Shaping a minibinder against a Bacteroidota thioredoxin family protein

The target, a thioredoxin family protein from Bacteroidota: MIFNEASRHFSYPGFLDYAAQEVALNESRPERIADPKYAHYTKLNFQRMKRWDKTFVPDEQIIEQLKTAGPQEWWVITEAWCGDSAQNLPVIAALAREAGIPLHIVLRDENPGIMDQFLTNGSKSIPILVSFDQQGQQLFRWGPRPAAAQLLMEDWKANPAGRDFEAFELEMHRWYTENKGKDTQAAILDLV

The starting binder, 63 residues long: QKEIINLEELFDPEEIDIAVKFLQDELEKKTGKRPTYEEAKEAIKTNYAEYAEVLPIHPPGYQ

In silico complex, binder last:
């Protein structure tokens, strides 16, 4: 199982602690970050994950169906500065916790050999969720974002219609806010 | 026509606070003068396309 090669891995609470430490380090040692916008993204995403954790209520029927799936463990490859991760990882973590599925999180840039096994159209897009059975066989893969969100991005790329990247980003944020994790939950259940 | 963004409808208060303070810092570095909190917040609302980087879902160049 390729994730055995990870330099380290986190639980979801451990990843939140890691993100909090990165925020503190970026503020106390700003020279450690070549592009200060990534320090800002990490701080913003930490707040977004905390907001999801306070407000997201997993669907009880989806949880009950996940509990009937065979034994499995979940691995996510991501980074604290990743915006799609901030919008999806709290949902994945809530499902895993409520269904009793072990969840492990690894960092993309520390694990290029793992990331290279889970490219999306040749790019290192994150987050990626991968499930394994007890024999280490891959059961499914999900990511980097829900299908409807991916279609919004593809529609904007094919036909911007005067929307710059920033206008598109606002549409994407509104979509996540209004969807409330519904599509991420449903898509994962369909794969299980 | 510029669209005025209702930040409170789209973002929680802590996200808005982080973004406004980041813009205050960036404008101070660029111009030598720090805008007030309310001036920076209004700039985001009325010139969102120029300052949207303070509230991105994706970092620039992620795509």

The site is largely helical. On one side, the binder's first helix lies against target His40, Lys43, Leu44, Gln47 and Arg48. On the other, its loops and third helix meet target Glu166, Glu169, Leu170 and His173. All structures and outcomes here are computed, and nothing has been measured. Each round modifies the running best and is compared with it.

Round 1 tries H58N, in the binder's C-terminal loop, and is predicted to be neutral. His58 packs and hydrogen bonds against target Glu169. The smaller asparagine bonds to target Asp84 and the Gly83 backbone, keeping a backbone link to Glu169. This looks like an even trade, and histidine stays.

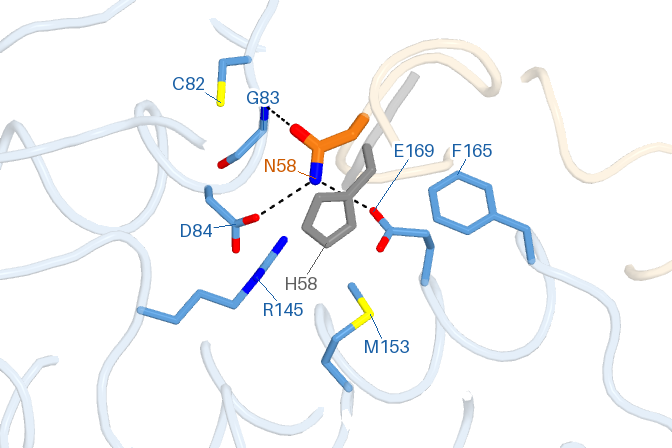
H58N near target Gly83, Asp84 and Glu169, with the old side chain gray, the new one orange and the target's residues blue. Here and below, any dashes link polar atoms that lie close in one sampled model; a bond that most other predictions lack is treated as absent in the text.

Round 2, H58Y, ranks about level. Tyrosine hydrogen bonds to target Asp84 and lays its ring against Met153, Phe165, Phe168 and Met172. The extra packing brings no predicted gain, so it is set aside.

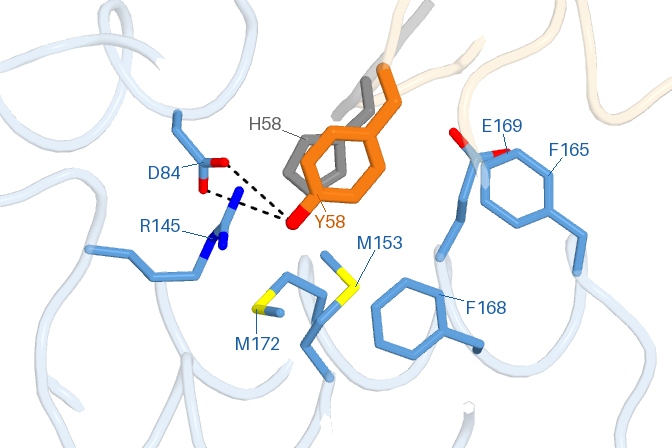
H58Y among target Asp84, Met153, Phe165, Phe168 and Met172.

Round 3 makes I57L, one step along the loop, and is predicted to be helpful. Isoleucine rests on target Glu169 and His173. Leucine keeps both, extends to Gly83, Gln87, Met172 and Tyr176, and forms backbone hydrogen bonds with Gly83 and Glu169. Moving the side chain's branch farther from the backbone probably lets it settle deeper. Although binder Glu53 loses its salt bridge to target Lys37, this becomes the running best.

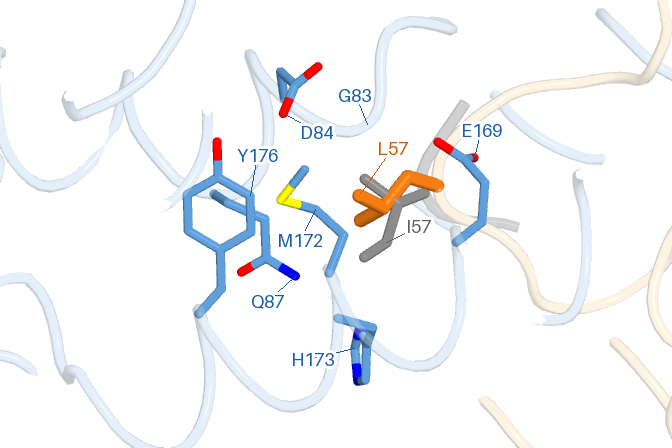
I57L with target Gly83, Gln87, Met172, His173 and Tyr176.

Round 4 repeats H58N and is again predicted to be neutral. With Leu57 beside it, His58 already bonds to target Gly83 and Asp84. Asparagine reproduces those bonds with less packing, and is not adopted.

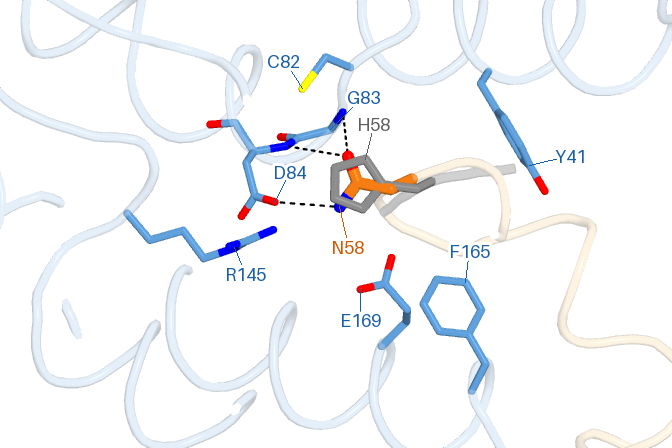
H58N beside target Cys82, Gly83, Asp84 and Glu169.

In round 5, E15Y is predicted to be very harmful. Glu15, on the binder's first helix, touches target Leu44 and forms a salt bridge with Arg48. The variant has no reliable docked structure, plausibly because tyrosine removes the charge pairing and adds bulk. Glutamate stays.

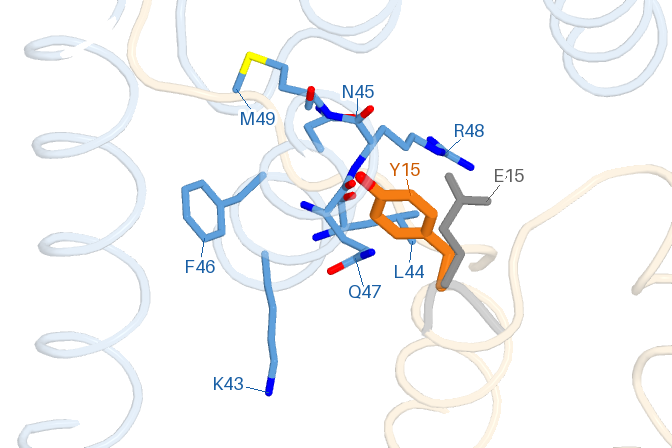
E15Y overlaid on the earlier pose, near target Leu44, Gln47 and Arg48.

Round 6, A52L, ranks far lower. Ala52, on the binder's third helix, sits against target Glu166. With leucine the model cannot place the binder with confidence, suggesting too little room for a larger side chain. The substitution is dropped.

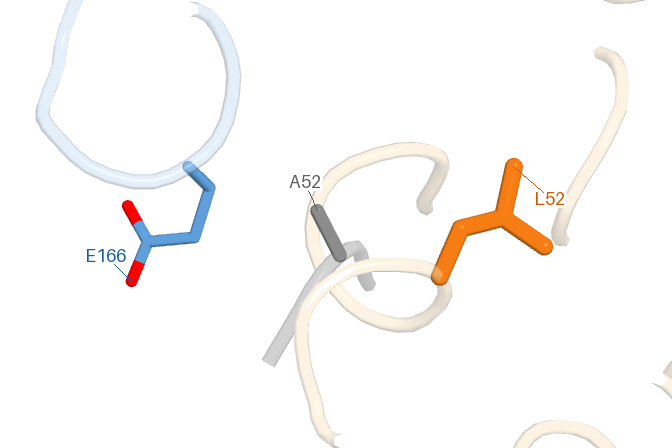
A52L overlaid on the earlier pose, beside target Glu166.

Round 7 tests H58M, which is predicted to be harmless. Methionine gives up histidine's hydrogen bonds to target Gly83 and Asp84 and leans on Phe165, Phe168 and Met172. The position seems to accept either polar or greasy contacts. The running best is unchanged.

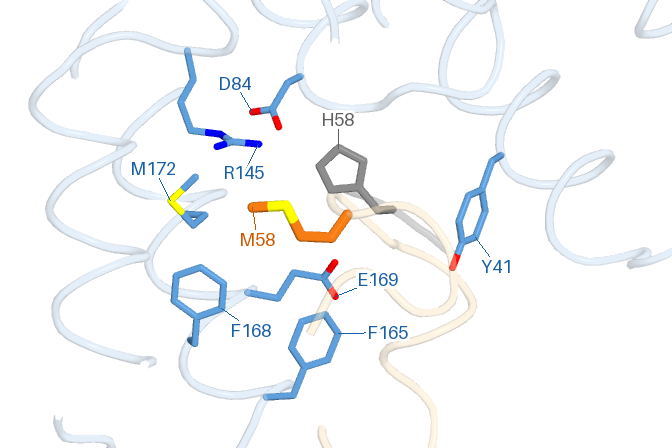
H58M with target Asp84, Phe165, Phe168 and Met172.

With V54H in round 8, predicted binding is about the same. Val54, on the third helix, bonds to target His40 through its backbone. Histidine only grazes target Lys37 and Tyr41, but the binder shifts and the backbone of its Pro56 takes over the His40 bond, perhaps compensating. Valine is retained.

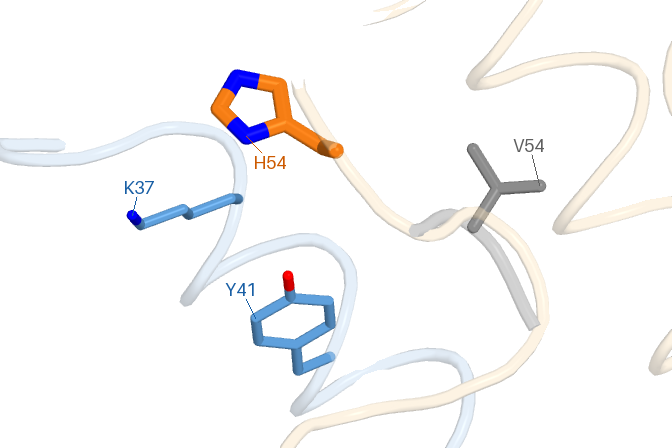
V54H near target Lys37 and Tyr41, with the old binder overlaid on the new pose.

Round 9 combines E15D, P56Y and H58F, and is expected to be a much weaker binder. No dependable complex emerges. Aspartate shortens the side chain that reaches target Arg48, tyrosine replaces a rigid proline resting on Tyr41 and Glu169, and phenylalanine cannot make histidine's side-chain hydrogen bonds. The blame cannot be divided, and all three are discarded.

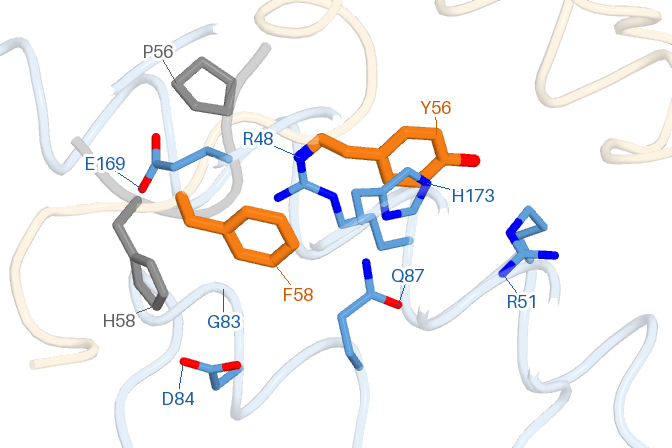
H58F and P56Y with target Arg48, Gly83, Asp84, Glu169 and His173.

Round 10, A52V, is predicted to be strongly deleterious. Even this modest enlargement against target Glu166 leaves the binding mode uncertain. Valine also suits helices less well than alanine, but crowding would explain both this result and leucine's. Alanine stays.

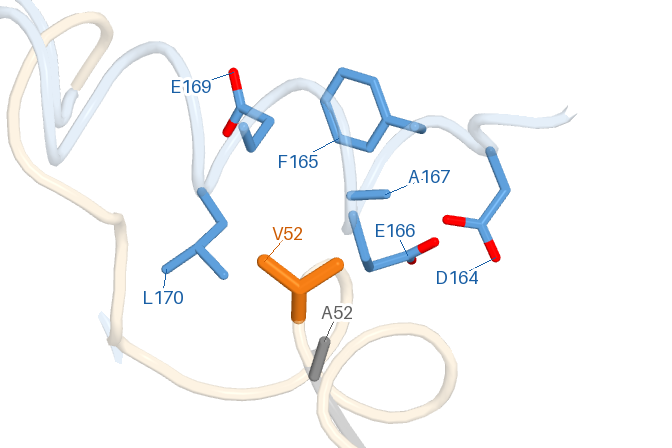
A52V overlaid on the earlier pose, near target Phe165, Glu166 and Leu170.

Round 11 introduces I18D and ranks far lower. Ile18, on the first helix, nestles against target Leu44 and the stems of Lys43 and Gln47. The variant finds no convincing placement and is dropped. Despite the nearby lysine, this patch appears to need hydrophobic cover, which a short, charged side chain cannot give.

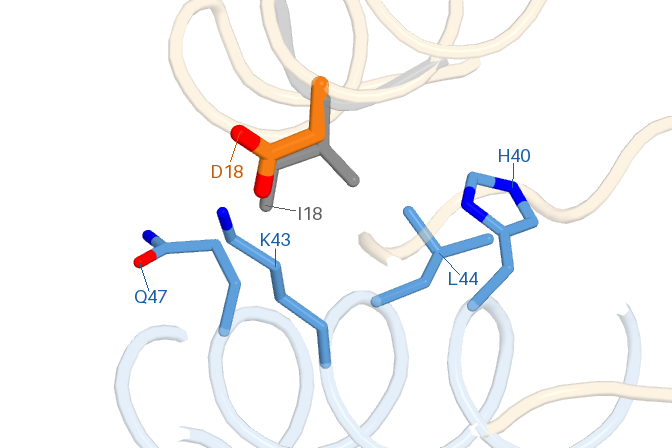
I18D overlaid on the earlier pose, with target His40, Lys43, Leu44 and Gln47.

Round 12, Y48K, is expected to be a stronger binder. Tyr48, on the binder's third helix, packs against target Leu170, whereas lysine has no lasting target contact. The binder shifts, its Glu3 pairing with target Arg174 and its Leu10 moving from Leu170 to Thr177. That repositioning may be the benefit, though the contacts give no clear explanation. Lys48 joins the running best.

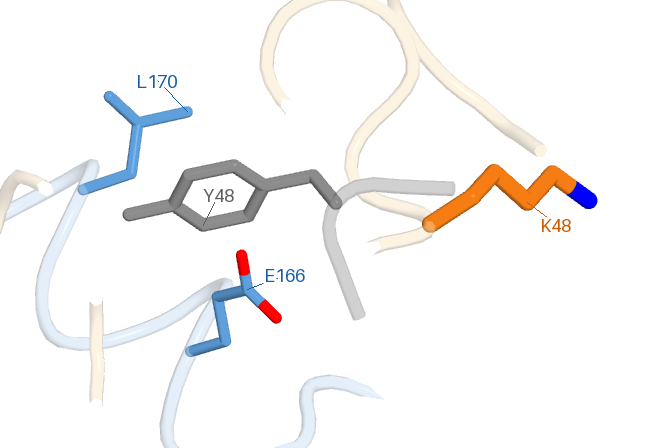
Y48K near target Glu166 and Leu170.

Round 13 makes Y51F and is predicted to be neutral. Binder Tyr51, also on the third helix, has no consistent partner, while phenylalanine reaches target Leu170. The binder moves and its Glu3 loses target Arg174, possibly offsetting the gain. Tyrosine remains.

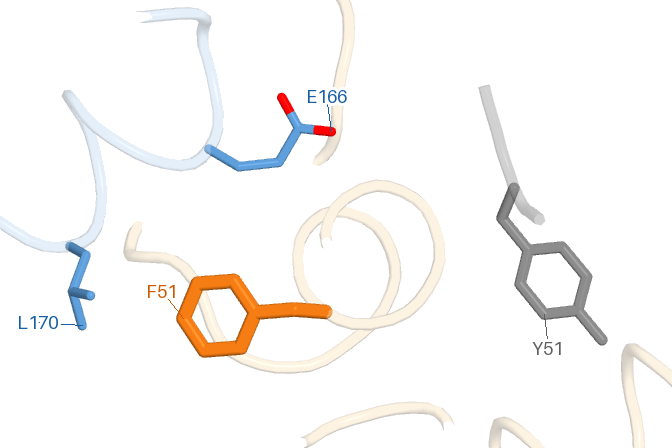
Y51F near target Glu166 and Leu170, with the old binder overlaid on the new pose.

In round 14, L55F leaves predicted binding little changed. Leu55, just past the third helix, lies on target Phe165 and Glu166. In a shifted pose, phenylalanine meets target Leu44 and His173 instead. One patch is exchanged for another, and the substitution is not kept.

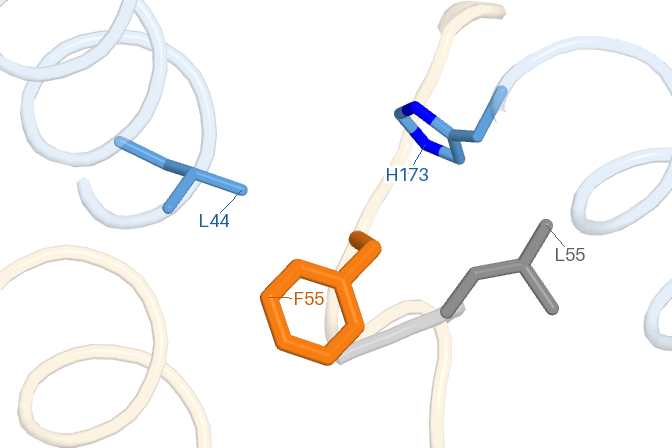
L55F with target Leu44 and His173, the old binder overlaid on the new pose.

Round 15 brings F11Q, A49S and H58E, and predicted binding is much weaker. Binder Phe11 had packed on target His173, Ala49 had brushed Glu166, and His58 had lain on Glu169 and Leu170. The variant cannot be docked reliably. Losing an aromatic contact or placing an acid near Glu169 could be responsible, but neither is tested alone. None is carried forward.

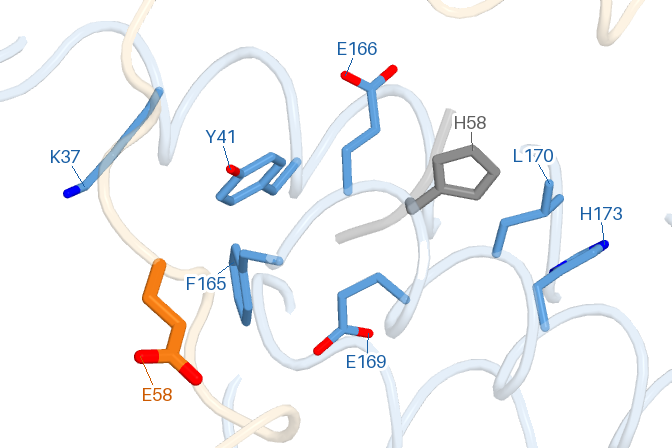
H58E overlaid on the earlier pose, near target Glu166, Glu169 and Leu170.

Round 16 combines E50Y, L55F and H58N, and is predicted to be beneficial. Binder position 50, on the third helix, makes no stable target contact with either side chain. As the binder shifts, Phe55 lands on target Leu44, and Asn58 leaves histidine's spot on Glu169 and Leu170 to hydrogen bond with Gly83 and Asp84. L55F and H58N were each neutral in earlier rounds and E50Y is never tried alone, so the credit belongs to the set. All three are kept.

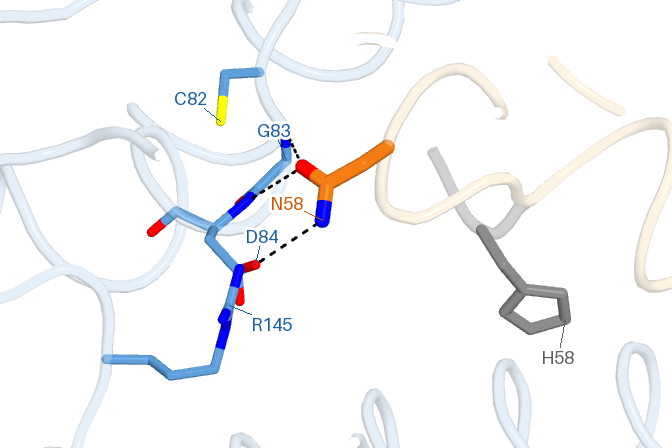
H58N with target Cys82, Gly83, Asp84 and Arg145, the old binder overlaid on the new pose.

The best design overall carries Y48K, E50Y, L55F, I57L and H58N. It ranks far higher than the start, with a confidently predicted interface.

Its sequence: QKEIINLEELFDPEEIDIAVKFLQDELEKKTGKRPTYEEAKEAIKTNKAYYAEVFPLNPPGYQ

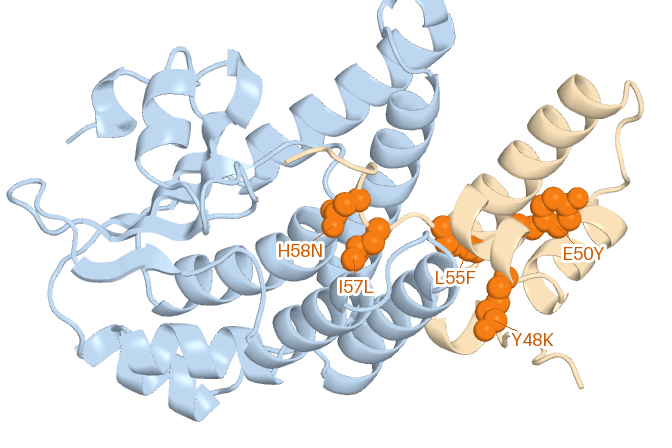
The final complex, target pale blue and binder pale orange, with side chains that differ from the start as orange spheres.

The predictions favor a binder that covers target Leu44 with hydrophobic side chains, here Ile18 and Phe55, and offers glutamate at position 15 to target Arg48 and Arg51. Across the site, they favor leucine at binder position 57, against target Gly83 and Met172, and a small alanine at 52, against Glu166. Binder Phe11 on target His173 and the tail's Tyr62 on target Trp81 and Ile126 also contribute contacts, though neither is tested alone.

Binder position 58 is permissive, accepting histidine, asparagine, tyrosine or methionine, and position 48 need not touch the target at all. The things to avoid, by these predictions, are a larger side chain at 52, an acid at 18 and an aromatic in place of the glutamate at 15.